Side chain changes in a nanobody against a CheY-like receiver domain

The starting design is a 115-residue nanobody (VHH) that has no well-defined way of sitting on its target, a CheY chemotaxis protein or CheY-like receiver domain from Qipengyuania. Every structure and binding effect described here is computed, not measured.

Target sequence: MSLSNRILIVDDEALIAFDFEMTLVDAGYDVLGPATSLDEALDMVSEETPRAAVLDIDLNARPVWPLARKLRESGTHIVFVSANLRHEELATEFKDEPRLDKPVCEGDLLKALNQGLAEQPAHCH

Starting nanobody: QLQLVESGGGLVQAGGSMRLSCAASRNIIDFLMGWHRQAPGKQRELVAKILGGRTRYADSVKGRFTISRDNTKNTVYLQMNSLKVEDTAVYYCAAVEYGSSERYWGQGTQVTVSS

A model of the two together, with the target as the first chain:
């Protein structure tokens, strides 16, 4: 089991995925994806297991749960994002994973990611 | 509703340069614009994308390709330098508007890099 240093982004709204990508890149993270569908994301993680993932829950009316289960089994730190946080799975199966309500503030996204990752040395410049 | 027309493709020798253009049928200032490519037998892959002044590139083209846009001409460009045989593909222009899941595609332009 080997985790890459990249952060997976999955969101079916491409402009939102791009905003997340730029937020992470500006903060010094490396990004896997973004993927805009569940199938695309599953293909990506079959080749590379990310250290963390930012996951939208509803991907074109398909829930993210199959991907989330695979990633948790691999030890990936998961941060859920959604316009609707009332999913039963968030209250039960994924009760310990952070979740953020859309629209997502950059600071909250970075904070949720940092809390689940080993503290990274700052690139002081 | 939005039409995209690519041009500028053709045959080029490895190591050469080529510039692709994508003309849009209306204003694209609020669109995430991009170039994708599809080689025979492969899935379509992202090459480059641009929104406002921010750009992102596939690792395989970083440092060799530059995406840019001229909003006054509703046109997006892809400058391709140091071309390799593996860059041979049909190149597609793509656009996504804020708040929409709909992606618009052009018909594509062939780029063939000979050794």
């Amino acid at each position: 089991m080997s985790l890459s240093n990249r952060i997976l982004i999955v969101d079916d709204e491409a402009l939102i995925a791009f905003d997340f990508e730029m937020t992470l890149v500006d903060a010094g993270y490396d990004v896997l994806g973004p993927a805009t569908s569940l199938d695309e994301a599953l293909d990506m993680v079959s080749e590379e297991t990310p250290r963390a993932a930012v996951l939208d829950i509803d991907l074109n009316a398909r829930p993210v749960w199959p991907l989330a289960r695979k990633l948790r089994e691999s030890g990936t730190h998961i941060v859920f994002v959604s316009a609707n946080l009332r999913h039963e799975e968030l209250a039960t199966e994924f009760k310990d994973e952070p979740r953020l309500d859309k629209p997502v503030c950059e600071g909250d996204l970075l904070k949720a990611l940092n809390q689940g990752l080993a503290e990274q040395p700052a690139h002081c410049h | 509703q939005l039409q995209l027309v690519e041009s500028g493709g053709g045959l080029v020798q490895a190591g050469g340069s080529m510039r692709l253009s994508c003309a849009a049928s209306r204003n694209i200032i609020d669109f995430l614009m991009g170039w994708h490519r599809q080689a025979p037998g492969k899935q379509r892959e992202l090459v480059a994308k641009i929104l406002g002044g921010r750009t992102r590139y596939a690792d395989s083209v970083k440092g060799r390709f530059t995406i840019s846009r001229d909003n006054t001409k509703n046109t997006v460009y892809l400058q391709m330098n140091s071309l390799k045989v593996e860059d041979t593909a049909v190149y597609y222009c793509a656009a996504v508007e804020y708040g929409s899941s709909e992606r618009y595609w052009g018909q594509g332009t062939q780029v063939t890099v000979s050794s």

Residues are numbered sequentially along each chain, not by an antibody scheme. All changes are in the binder, and each variant is built on and compared with the baseline, meaning the best design so far.

Checked in silico, p.Arg56Lys/p.Val96Met looks like a downgrade. Position 56 in CDR2 keeps its positive charge but loses the broad guanidinium group, while position 96 in CDR3 gets a longer, more flexible side chain. Neither design can be placed reliably on the target, so contacts cannot explain the drop.

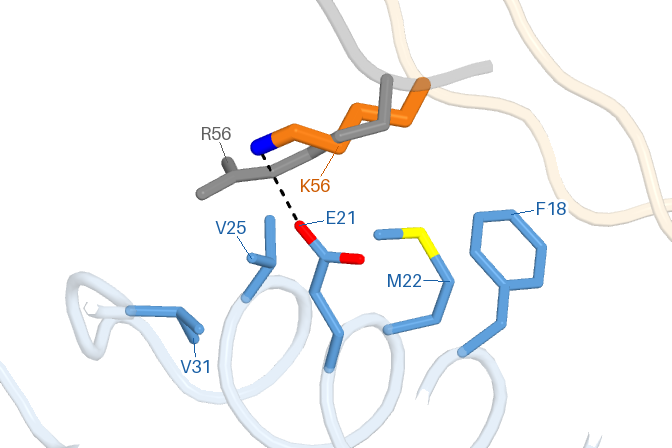
Close-up of p.Arg56Lys with target Phe18, Glu21 and Met22, showing the old side chain in gray, the new one in orange and target residues in blue. Each close-up shows one of several predicted models, with close polar atoms joined by dashes; the text counts only contacts that most of the models share.

The next pair is p.Arg54Leu/p.Glu97Pro, and the predicted hold on the target is looser. CDR2 loses a positive charge, and CDR3 trades a negative one for a proline, which restricts the backbone. Either could matter, but the placement is uncertain both before and after. The start remains the baseline.

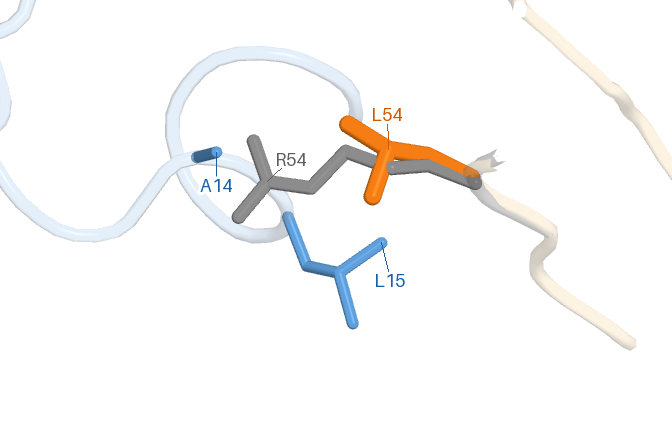
The p.Arg54Leu change with target Ala14 and Leu15, with the baseline overlaid on the variant's pose.

The computed outcome of p.Arg56His/p.Val96Leu for target engagement is a loss. Histidine is shorter than arginine and mostly neutral, and leucine adds bulk to CDR3. No dependable binding arrangement emerges, so the cause stays open and neither change is kept.

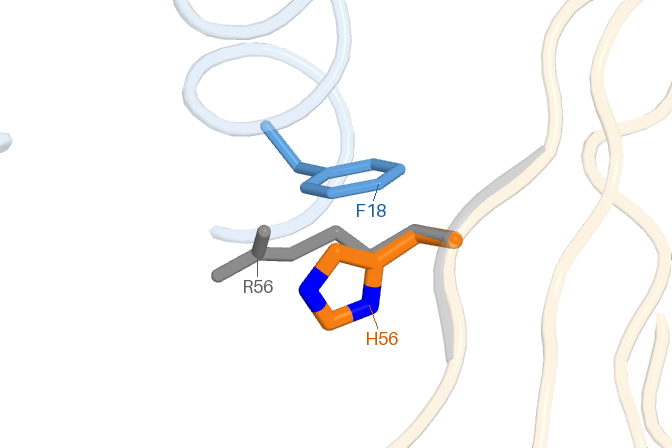
The p.Arg56His change with target Phe18, with the baseline overlaid on the variant's pose.

Modelled together, p.Leu32Phe/p.Lys49His look like a step down. They put rings in place of an aliphatic side chain in CDR1 and a flexible, charged one in CDR2. The nanobody still finds no settled position, which leaves no contacts to compare, and the start stands.

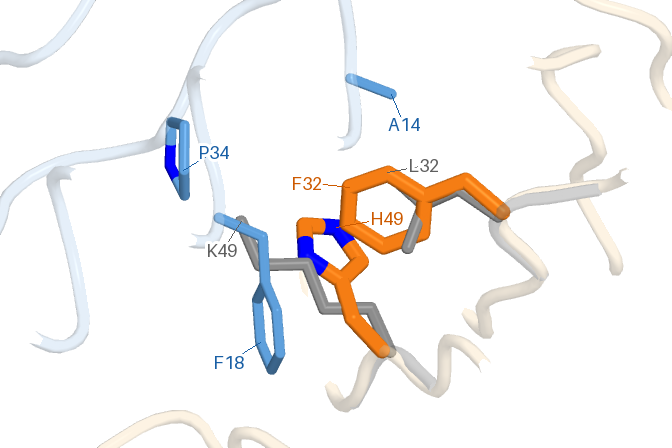
The p.Leu32Phe/p.Lys49His changes with target Ala14, Phe18 and Pro34, with the baseline overlaid on the variant's pose.

With p.Leu51Phe/p.Arg56Leu, the predicted hold is neither clearly tighter nor looser. Both changes give CDR2 more nonpolar surface, but the docking remains unresolved. They might each do little, or their effects might cancel. The baseline does not move.

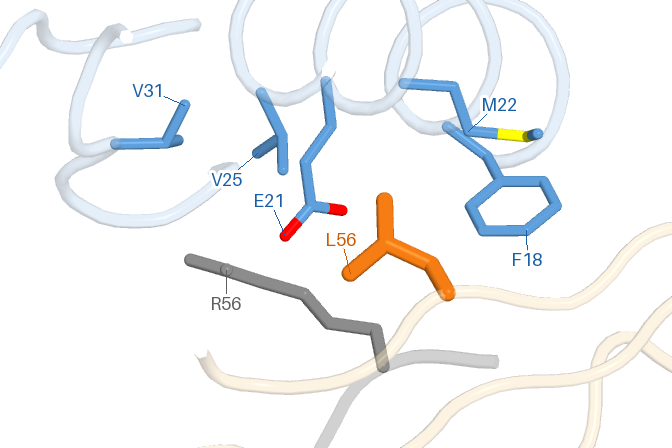
The p.Arg56Leu change with target Phe18, Glu21, Met22 and Val25.

For p.Leu51Phe/p.Tyr98Lys, the predicted outcome is an improvement in engagement. Where the start has no reliable placement, this variant settles against a helical stretch of the target. Binder Phe51 in CDR2 lies against target Leu15 and Phe18, and binder Lys98 in CDR3 also rests on Leu15. A phenyl ring plausibly covers this hydrophobic patch better than leucine does, although the gain cannot be assigned to one change. Both carry forward in the new baseline.

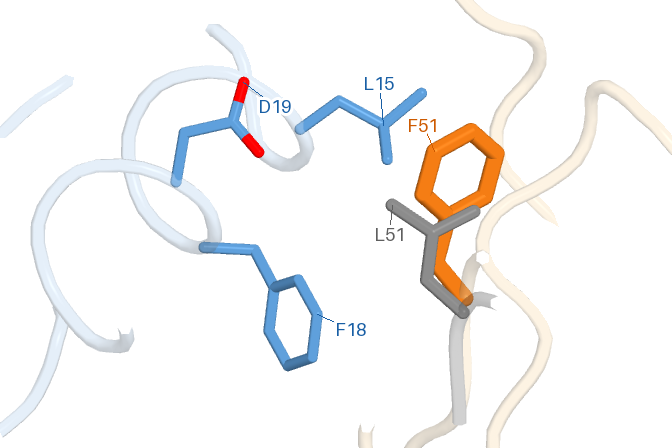
The p.Leu51Phe change with target Leu15, Phe18 and Asp19.

An in silico check of p.Leu32Pro/p.Glu97Tyr points to a large downgrade. In the baseline, binder Leu32 nestles against target Ala14, Leu15 and Phe18, whereas binder Glu97 only grazes Leu15. The variant loses its defined pose and is dropped. Proline is the likelier culprit, since it offers less hydrophobic reach and could distort CDR1, but the bulky tyrosine may contribute.

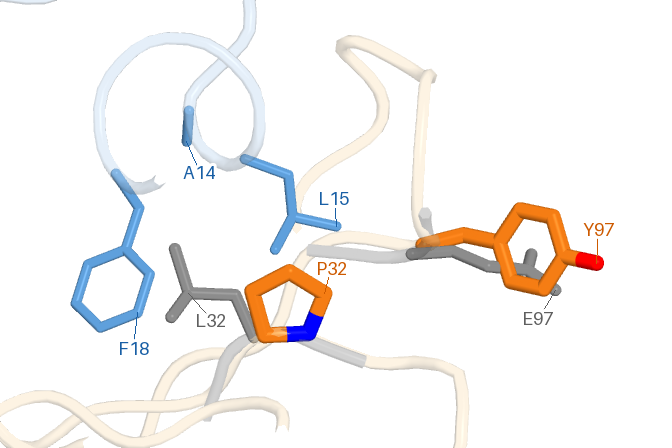
The p.Leu32Pro/p.Glu97Tyr changes with target Ala14, Leu15 and Phe18, with the variant overlaid on the baseline's pose.

Next is p.Phe51Leu/p.Lys98Phe, and the modelled hold is much looser. The ring that covers target Leu15 and Phe18 is gone, as is the lysine beside Leu15, and the placement becomes uncertain again. This sequence differs from the start only by the tyrosine hydroxyl at binder position 98, so similar behaviour makes sense. The baseline keeps Phe51 and Lys98.

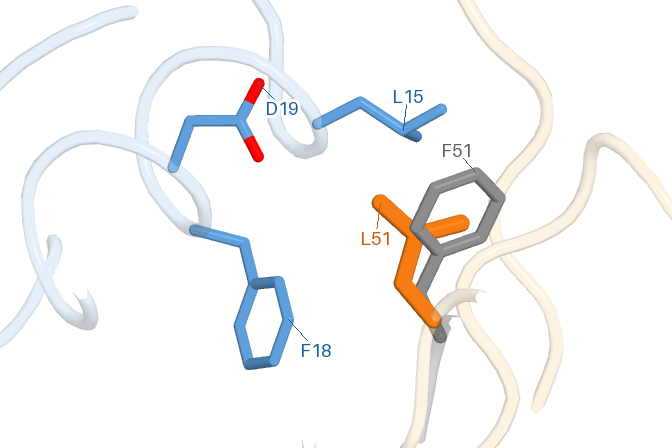
The p.Phe51Leu change with target Leu15, Phe18 and Asp19.

The computed result of p.Lys49Gly/p.Lys98Arg is essentially no change in engagement, though the pose is different. Binder Lys49 leans on target Phe18 and forms a salt bridge with Glu21, while the glycine replacing it merely brushes Leu15 and Phe18. Binder Arg98 exchanges the lysine's contact with target Leu15 for salt bridges to Asp19, Asp26 and Glu106 and a hydrogen bond to Thr23. These may make up for what is lost, but a richer set of polar contacts does not by itself make a better design. The baseline stays as it is.

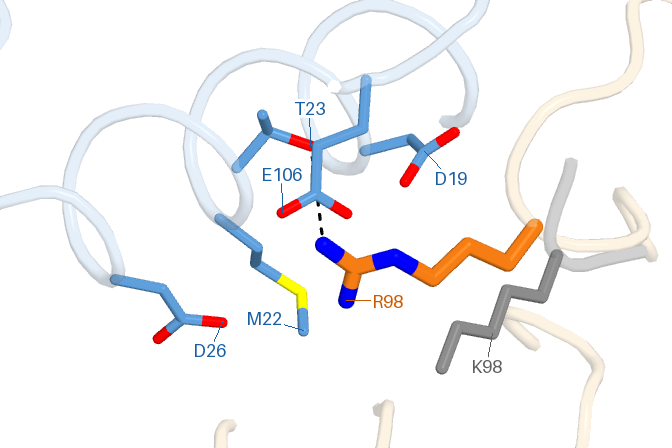
The p.Lys98Arg change with target Asp19, Thr23, Asp26 and Glu106, with the baseline overlaid on the variant's pose.

Checked computationally, p.Leu32Ala/p.Gly99Ile looks like a major downgrade, and no clear pose survives. Alanine is probably too short to fill the space that binder Leu32 occupies against target Ala14, Leu15 and Phe18. Binder Gly99 makes no consistent contact, but a branched isoleucine could limit the shapes CDR3 can adopt. Neither change is kept.

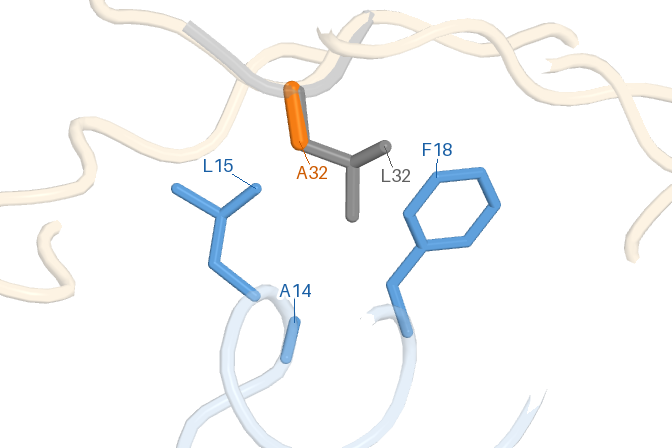
The p.Leu32Ala change with target Ala14, Leu15 and Phe18, with the variant overlaid on the baseline's pose.

After p.Lys49Ser/p.Lys98Met, the expected hold is far looser, and the binder's position is no longer defined. Serine cannot reproduce the salt bridge from binder Lys49 to target Glu21 and offers little surface to Phe18. Methionine could in principle still lie against target Leu15, but it cannot form the salt bridges that binder Arg98 makes in the Gly49 variant. That may be why the loss of Lys49 goes uncompensated here. The pair is discarded.

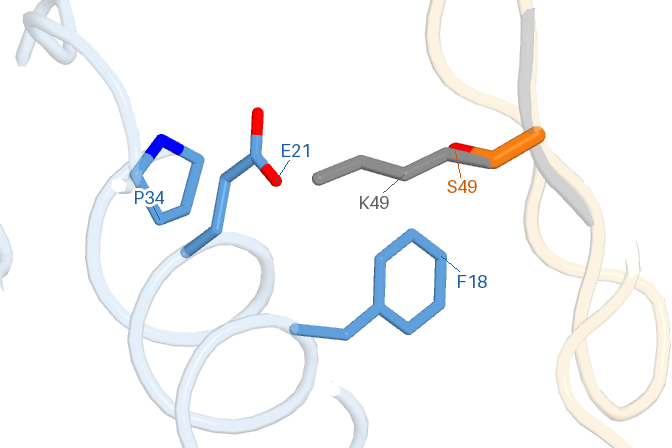
The p.Lys49Ser change with target Phe18, Glu21 and Pro34, with the variant overlaid on the baseline's pose.

The predicted outcome of p.Phe51Asn/p.Arg56Tyr is a large loss of engagement. In the baseline, binder Arg56 runs along target Phe18, Glu21 and Met22 and pairs its charge with Glu21. Tyrosine removes that charge, while asparagine puts a small polar amide where binder Phe51 covers target Leu15 and Phe18. Either mismatch could explain why the variant fails to dock convincingly, and it is set aside.

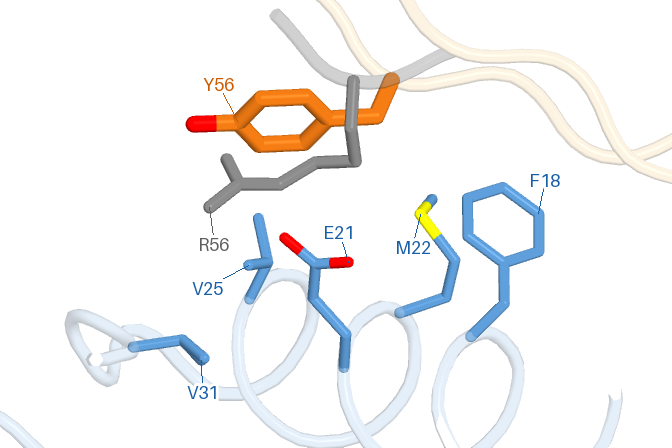
The p.Arg56Tyr change with target Phe18, Glu21, Met22 and Val25.

In silico, p.Arg54Leu/p.Lys98Thr looks like a steep downgrade. Binder Arg54 has a double role, contacting target Phe18 and Met22 while forming a salt bridge with Asp26. Leucine could supply only the nonpolar part, and threonine has less reach toward target Leu15 than binder Lys98. With no trustworthy pose for the variant, these explanations remain inferences. The baseline is unchanged.

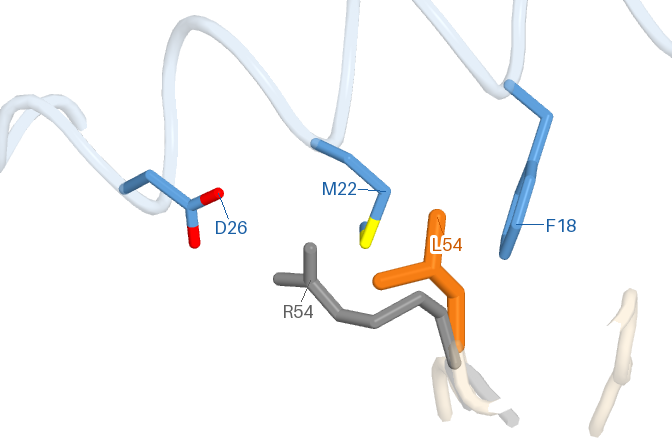
The p.Arg54Leu change with target Phe18, Met22 and Asp26, with the variant overlaid on the baseline's pose.

The pair p.Arg54Met/p.Arg56Tyr makes the predicted hold much looser and leaves the docking unresolved. Methionine and tyrosine are both reasonable neighbours for target Phe18 and Met22, but neither can replace the arginines' salt bridges to Asp26 and Glu21. This suggests that nonpolar contact alone is not enough along the acidic edge of the patch. Both arginines stay.

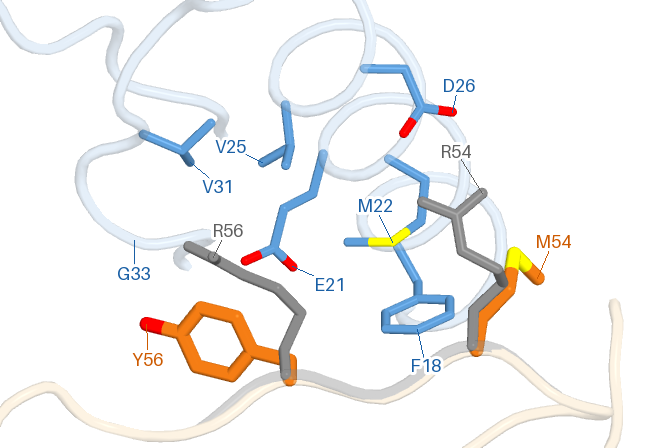
The p.Arg54Met/p.Arg56Tyr changes with target Phe18, Glu21, Met22 and Asp26, with the variant overlaid on the baseline's pose.

For p.Val96Ala/p.Lys98Glu, the computed outcome is a large improvement in engagement. Both positions actually touch the target less. Binder Val96 sits against target Ala14, whereas Ala96 only skims Ala14 and Leu15, and binder Glu98 keeps just a trace of the lysine's contact with Leu15. Further along CDR3, the unchanged Ser101 gains a contact with Asp12 in a target loop. The smaller alanine or the reversed charge may let CDR3 settle more comfortably, but the contacts do not explain the size of the gain, particularly with an acid added near an acidic target. This variant becomes the baseline.

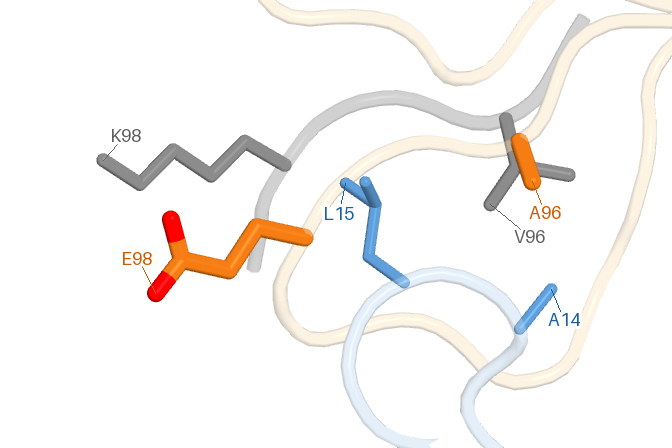
The p.Val96Ala/p.Lys98Glu changes with target Ala14 and Leu15.

Modelled on that baseline, p.Arg54Ser/p.Arg56Tyr looks like a severe downgrade. Beforehand, binder Arg54 lies against target Phe18 and Met22 and bridges to Asp26, while binder Arg56 lies against target Glu21 and Met22 and bridges to Glu21. Afterward there is no reliable pose. Losing both charges, along with most of the side chain at position 54, is the likely cause, and the revised CDR3 does not make up for it. The pair is not kept.

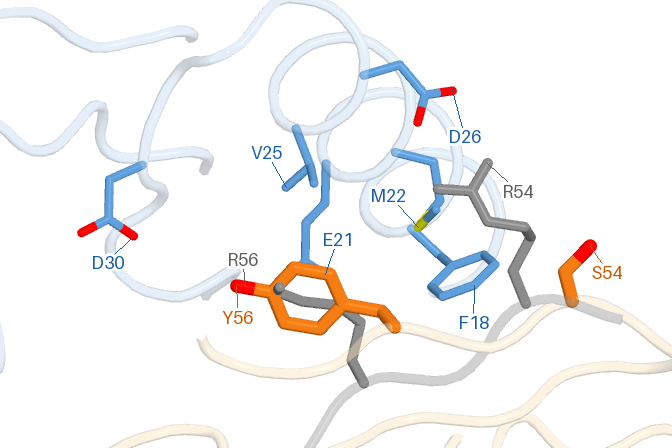
The p.Arg54Ser/p.Arg56Tyr changes with target Phe18, Glu21, Met22 and Asp26.

The best design overall is p.Leu51Phe/p.Val96Ala/p.Tyr98Glu relative to the start. It is predicted to engage the target far better, with moderate confidence in the modelled interface.

Final nanobody: QLQLVESGGGLVQAGGSMRLSCAASRNIIDFLMGWHRQAPGKQRELVAKIFGGRTRYADSVKGRFTISRDNTKNTVYLQMNSLKVEDTAVYYCAAAEEGSSERYWGQGTQVTVSS

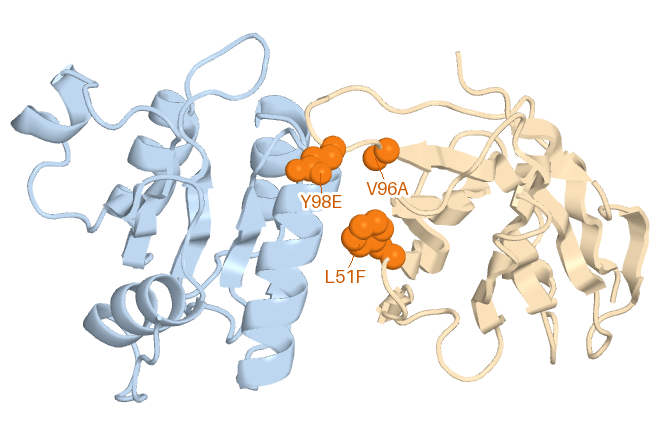
The whole final complex, with the target in pale blue, the binder in pale orange and the side chains that differ from the start as orange spheres.

What the predictions favor against this target is hydrophobic cover for its helical patch of Ala14, Leu15, Phe18 and Met22, with positive charges reaching the neighbouring acids. On the binder, that means a full-sized aliphatic side chain such as Leu32, an aromatic ring such as Phe51, and long basic side chains in CDR2. Binder Lys49 and Arg56 pair with target Glu21, binder Arg54 pairs with target Asp26, and each also lies against the hydrophobic patch. CDR3 does best with a light touch, combining a small Ala96 and a charged Glu98 with Ser101 against target Asp12.

The predictions disfavor variants that put alanine or proline at binder position 32, remove the ring at 51, or replace the arginines at 54 and 56 with neutral residues. Once a pose is established, losing Lys49 is tolerated only alongside Arg98 and a different pose. Because every change is tested with a partner, these preferences are best supported as a combination: keep the nonpolar centre covered, and avoid stripping the basic residues from its edge.